# Reshaping a minibinder against a bacterial RidA protein

We start with a 94-residue minibinder, modelled against a bacterial protein of the RidA family.

Target sequence: MKIFFFALSIAVGCSTPARAQSVTHIQTQSAGIATGVWVGAKGTPAVYGNTLSQAENAFTKIQTLLKEQGLGMGDIVMMRVYMAADPAMDNKLDFAGMNTAYAKFFGTPEQPNKPARSTVQVAALVAAGALLEVEVQAARSSPSVPTQ

Starting binder: DDARRLPDVVGIDSDNVIWDGGDVKIRQTIEAEGDRLRLTASVGPRASRALRRQAASDLEKLAASLVARFDLEIVEVIYRDGLPTTIVLRPRRS

Modelled complex:
Amino acid sequence: MKIFFFALSIAVGCSTPARAQSVTHIQTQSAGIATGVWVGAKGTPAVYGNTLSQAENAFTKIQTLLKEQGLGMGDIVMMRVYMAADPAMDNKLDFAGMNTAYAKFFGTPEQPNKPARSTVQVAALVAAGALLEVEVQAARSSPSVPTQ
Amino acid sequence: DDARRLPDVVGIDSDNVIWDGGDVKIRQTIEAEGDRLRLTASVGPRASRALRRQAASDLEKLAASLVARFDLEIVEVIYRDGLPTTIVLRPRRS
């Protein structure tokens, strides 16, 4: 598994005033995989926790990455969740765990906006023990129009 | 100038999904071009029909969210095998 950050969190690419609009693409290999508590049994690789804990960590990381762009979770317009079945749940997807984590970040009084959301089941993720990965698209209105 | 009414867009994606003999990754891109946003969805060449339908559905959901939040309108849809793969938006004219 690779973990890397793009050149960081910046990147509103603009040319002259005709380019007040920009699209910033952030790729991270750890956004969907919990980097939380590594709990390994002797002789085994890291354990990332259950679906709930991994989802909380993924959403927290996304929130941090968005914040570096001046955005919040309410600016998310589309979310895609890739989920793997959990061996600890008889190889079932833990939708309830994911939704419990989701509800901490979306549809709250403090952050009432919910993105469009879809879920794709996958056979596995790259890291052993990973149970979900999250991708988002976020958007905001440009707060001012450049003058010419 | 309608280009000034387009939202700023940020995507956060991942490439940690395991290849399982066919692509399971859905790739979405959003590109600004003049006064338009071009939304594109793609899947790998071996992707199942179900994954292609999911990609199309995700693209439609993205377009609908942008239309509603930023007062945009759809001006073009490109289909492949009966499924949308590109949706072009612009600010709604009044």

The binder's first strand slots between two target strands, pairing backbones with both while its Val10 and Ile12 reach into a hydrophobic patch. The following loop lies against target residues around Val122. The binder's first helix, from Asp58 to Phe70, covers target Val77, Met78 and their neighbours.

All structures and outcomes here are computed, not measured: each effect on binding comes from a computational interface score rather than an experiment. Each design builds on the running best and is compared with it.

## 1. Arg4→Lys, Ile18→Ala, Phe70→Tyr

This design is far inferior by the score. Lys4 loses arginine's contact with target Val145, and Ala18 only grazes target Ala124 and Leu125, where isoleucine rested. Tyr70 gains a hydrogen bond to the backbone of target Ala139 but leaves Arg140. Thinner packing is a plausible cause.

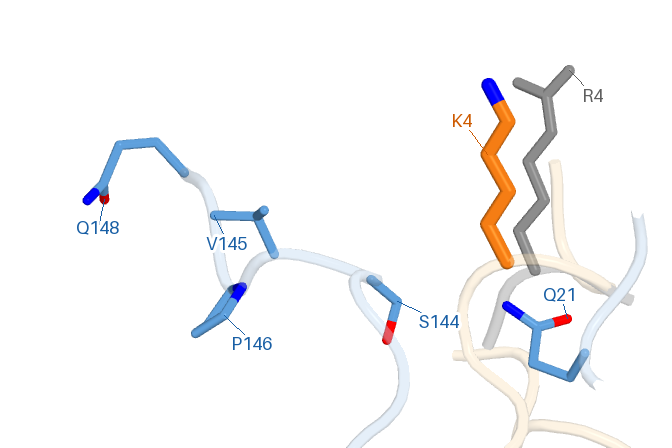
Arg4→Lys near target Val145 and Pro146, with the old side chain gray, the new one orange and target residues blue. Dashes in these pictures mark polar contacts in a single prediction; the discussion ignores those that don't recur across predictions.

## 2. Ile12→Phe, Leu66→Val

The pair is predicted to weaken binding. Phe12 still touches target Leu65 and Leu66, but loses Ile26 and its backbone pairing with Val136, bonding to Ile33 instead. Binder Val66 settles against target Val77, and the pose shifts. The ring may be too bulky for isoleucine's niche.

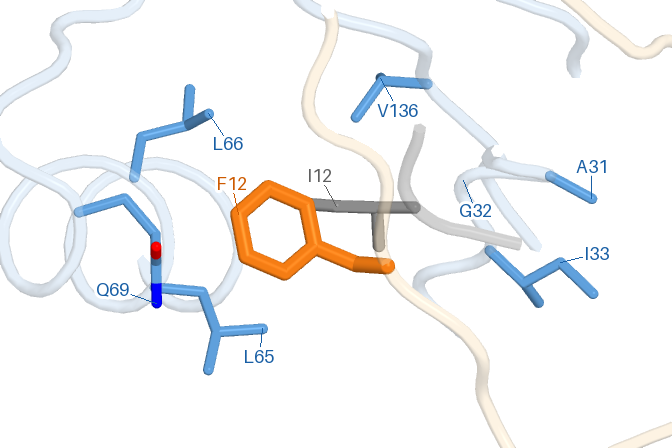
Ile12→Phe among target Ile33, Leu65, Leu66 and Val136.

## 3. Leu6→Phe, Val24→Arg, Phe70→His

Here the design is inferior by the score. Phe6 trades a backbone bond to target Ser142 for one to Gln21, while Arg24 adds a bond to target Gln121. The smaller, more polar His70 keeps target Ala139 but loses Arg140 and Ser141, which may outweigh the gains.

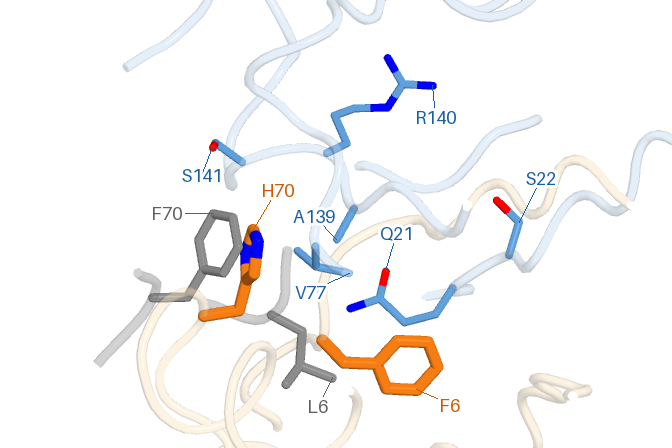
Phe70→His and Leu6→Phe, with target Gln21, Ala139, Arg140 and Ser141.

## 4. Val10→Ser, Val24→Leu

These substitutions are predicted to impair binding severely. Leu24 touches target Val122 as valine did. Ser10, however, loses both the packing against target Ile26, Gln69 and Leu71 and the backbone pairing with Ala138, and the binder docks differently. A small hydroxyl group is probably a poor replacement for this hydrophobic anchor.

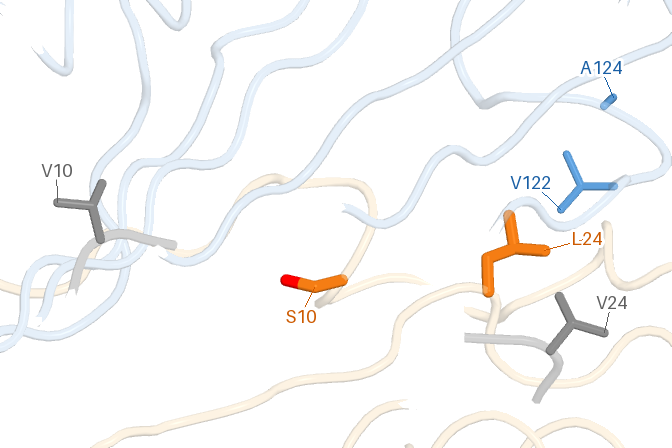
Val10→Ser and Val24→Leu, with target Val122 and Ala124.

## 5. Ile18→Tyr, Lys61→Tyr, Phe70→Leu

Predicted binding weakens sharply. The substitutions touch three footholds: binder Ile18 on target Ala124 and Leu125, Lys61 on target Met78 and Arg117, and Phe70 around target Ala139. No reliable pose emerges, so we cannot say which matters most.

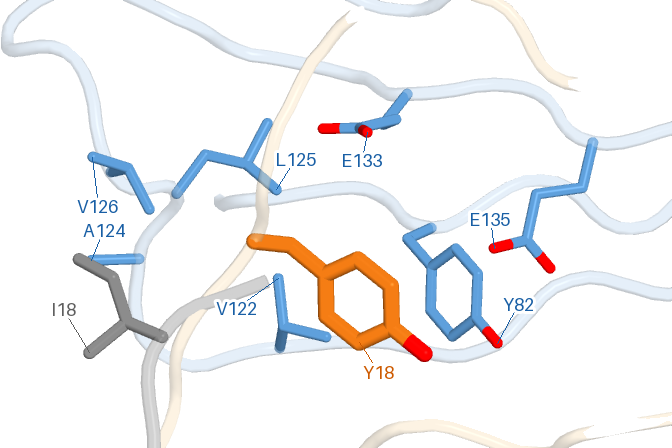
Ile18→Tyr, overlaid on the earlier pose near target Ala124, Leu125 and Val126.

## 6. Val9→Met, Gly11→Pro

By the score, this design is inferior. Both positions formerly paired with the target strand running from Ser22 to Ile26. Now the pose is different, with Met9 against target Leu65 and Pro11 without a lasting contact. Proline lacks a backbone NH to donate, which likely disrupts the pairing.

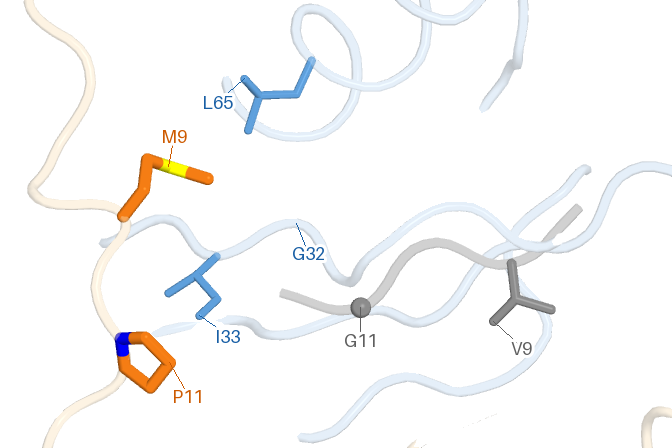
Val9→Met and Gly11→Pro, with target Gly32, Ile33 and Leu65.

## 7. Pro7→Glu, Ile18→Leu, Glu31→Tyr, Leu62→Met

The result is far inferior by the score. Glu7 gains hydrogen bonds to target Arg140 and Ser142, Met62 keeps leucine's partners, and Tyr31 stays clear of the target. But Leu18 packs only loosely, and as the pose shifts, binder Lys61 and Ser65 lose packing on target Met78 and Val77. The new bonds apparently cannot compensate, and our starting design remains the running best.

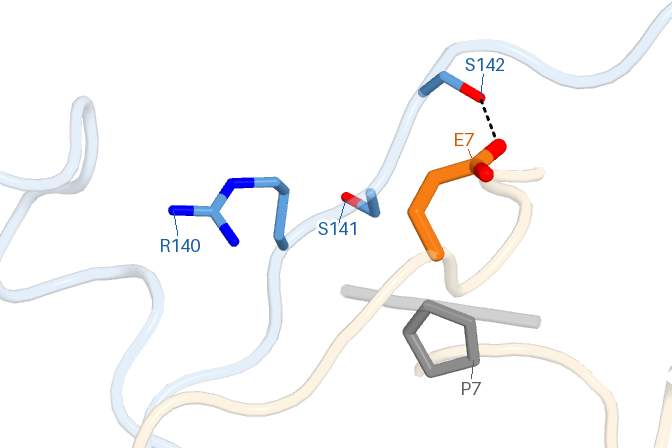
Pro7→Glu beside target Arg140, Ser141 and Ser142.

## 8. Gly11→Thr, Asp13→Met, Ala32→Gln

This combination is predicted to improve binding. Thr11 preserves the backbone pairing with target Thr24 and Ile26 and adds packing on Gln137; its branched side chain also suits a strand. Met13 removes a negative charge beside target Glu135 and pairs with the backbone of Ile26 and Thr28. Gln32 scarcely reaches the target. Relieved repulsion and a firmer strand could both contribute, and all three substitutions carry forward.

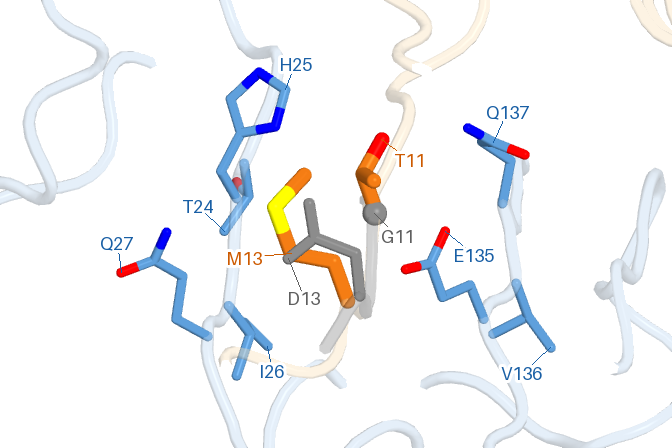
Asp13→Met and Gly11→Thr, with target Thr24, Ile26, Glu135 and Gln137.

## 9. Ser14→Gly, Gln28→Phe

The design is superior by the score. Gly14 gives up a hydrogen bond to target Glu133. Phe28 replaces glutamine's bonds to target Arg80 and Gln137 with packing against both. An aromatic face can suit arginine, and glycine may ease the turn, though the contacts alone do not explain the gain. This becomes the running best.

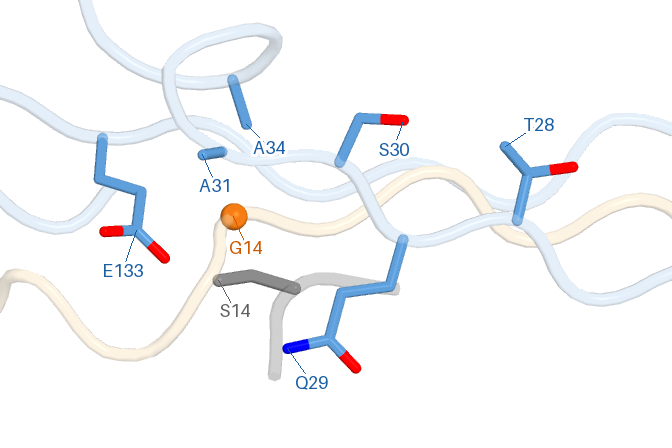
Ser14→Gly near target Ser30, Ala31 and Glu133.

## 10. Asp8→Ser, Val9→Ile, Asn16→Pro, Val67→Ala

Together, these are predicted to strengthen binding. Ser8 keeps its backbone pairing with target Arg140 but loses the salt bridge. Ile9 retains valine's contacts, Pro16 only brushes the target, and Ala67 makes no lasting contact. Nearby, binder Gly14 and Asp15 gain backbone bonds to target Glu135 and Glu133, and Val17 meets target Tyr82. Perhaps proline sets the loop in a useful shape. All four go into the running best.

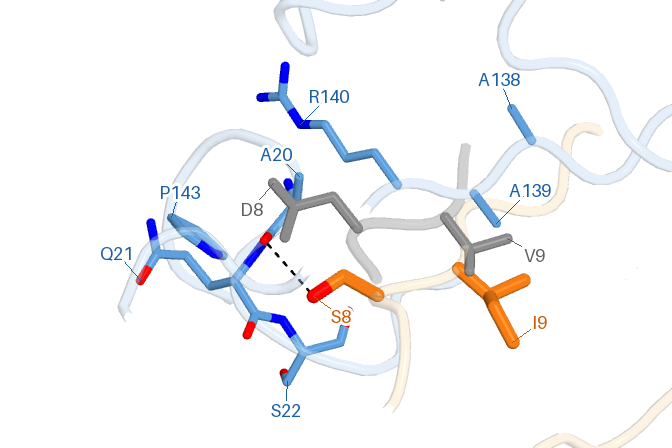
Asp8→Ser and Val9→Ile, with target Ser22, Ala139 and Arg140.

## 11. Leu62→Val, Ser65→Thr

This pair is predicted to weaken binding greatly. The shorter Val62 reaches target Met78 but no longer Gln137. Thr65 still touches target Val77 but loses serine's bond to its backbone. Both new residues branch near the backbone, which helices tend to tolerate poorly.

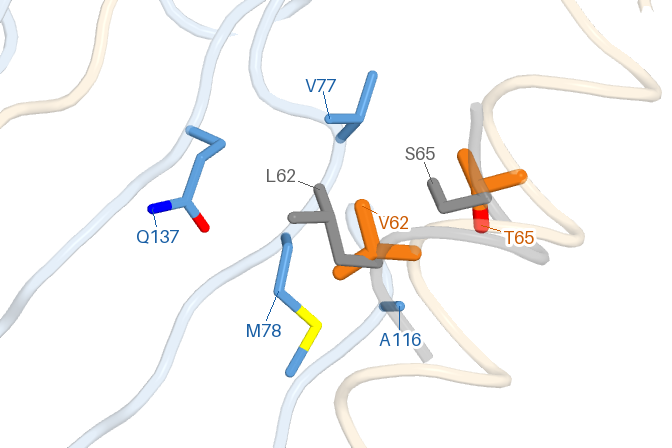
Leu62→Val and Ser65→Thr, with target Val77, Met78 and Gln137.

## 12. Thr11→Met, Ile18→Gln, Lys25→Arg, Gln32→Glu

We get a design that is inferior by the score. Met11 keeps the strand pairing but loses a hydrogen bond threonine now makes to target Gln137. Arg25 moves its salt bridge from target Glu135 to Glu133, and Glu32 bonds to target Ser22. Gln18 lets go of target Ala123 and Ala124, and binder Val17 loses packing too, suggesting a loosened loop.

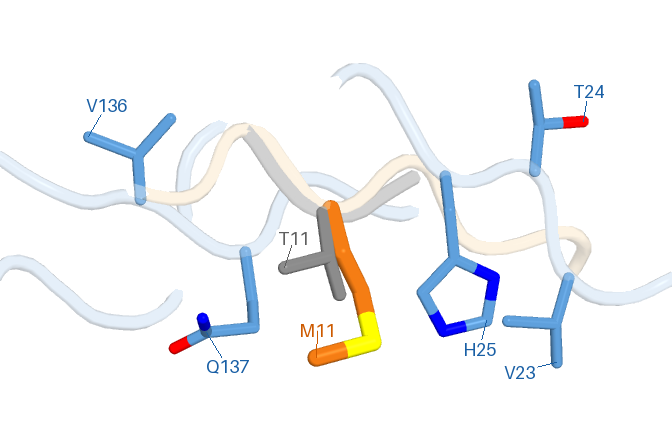
Thr11→Met beside target Val23, His25 and Gln137.

## 13. Thr11→Leu, Val17→Glu, Gln32→Leu

A large loss of binding is predicted. Leu11 takes over the kind of contacts binder Val10 made, with target Ile26, Leu71 and Ala138, as though the strand has slipped by one residue. The charged Glu17 abandons valine's packing on target Tyr82, Val122 and Leu125. Leu32 gains target Gln21 and Val23, evidently not enough.

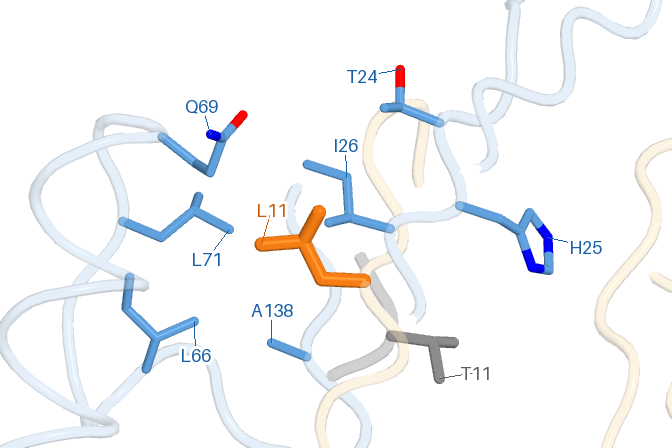
Thr11→Leu among target Ile26, Gln69, Leu71 and Ala138.

## 14. Ile12→Ser, Leu62→Val, Arg69→Glu

The score places this design far below the running best, and the model finds no dependable pose. Ser12 removes a hydrophobic anchor, and Val62 shortens the side chain on target Met78. Glu69 cannot donate the bonds arginine made to the backbone of target Gly74 and Ile76. Any of these could be responsible.

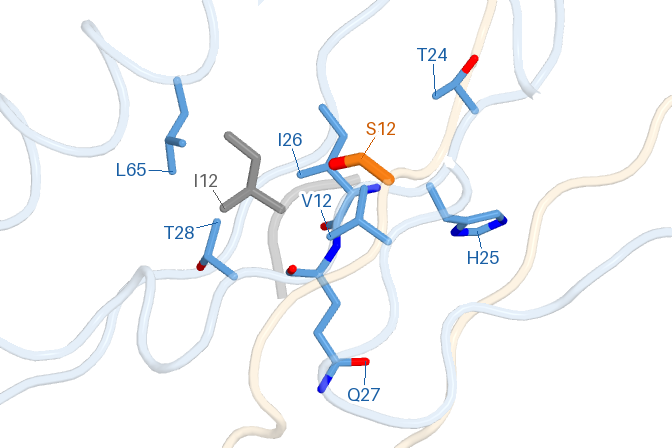
Ile12→Ser, overlaid on the earlier pose near target Ile26, Thr28 and Leu65.

## 15. Asp15→Tyr, Ile30→Met, Lys61→Gly, Ser65→Trp

These substitutions are predicted to impair binding heavily. Previously, Asp15 bonded to target Ser30, Ile30 touched target Val23, and Lys61 and Ser65 bonded to the target backbone. Glycine may destabilize the helix and tryptophan may crowd it, but without a trustworthy pose these remain guesses.

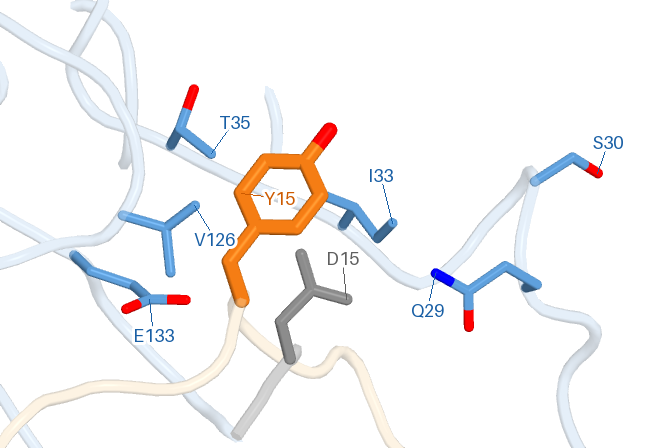
Asp15→Tyr near target Ser30, Ile33 and Glu133.

## What this target wants

Design 10 is the best overall, and far superior to the start by the score. It combines the substitutions of designs 8, 9 and 10.

Final binder: DDARRLPSIVTIMGDPVIWDGGDVKIRFTIEQEGDRLRLTASVGPRASRALRRQAASDLEKLAASLAARFDLEIVEVIYRDGLPTTIVLRPRRS

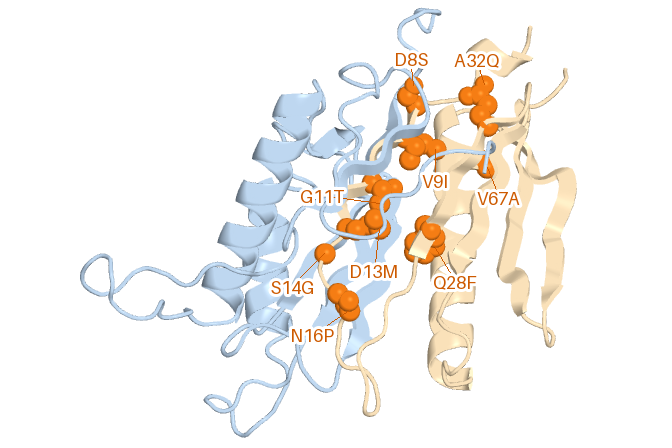
The final complex, with the target pale blue, the binder pale orange and side chains changed from the start as orange spheres.

Substitutions always came in groups, so individual preferences are inferences. The predictions favor a binder strand, positions 8 to 13, paired on both edges. It needs branched hydrophobics at 10 and 12, facing target Ile26, Leu65, Leu66 and Leu71. Threonine suits 11, and an uncharged residue suits 13, near target Glu135.

In the loop, the models favor Gly14 and Pro16, followed by hydrophobic Val17 and Ile18 against target Val122 to Leu125. On the second strand, Phe28 covers target Arg80.

Along the helix, they favor Leu62 on target Met78 and Phe70 on target Ala139, with Lys61, a small Ser65 and Arg69 donating hydrogen bonds to the target backbone.

The predictions argue against proline within the paired strand, polar residues at hydrophobic anchors, extra bulk at 12 or 65, and trading established packing for new hydrogen bonds at the rim.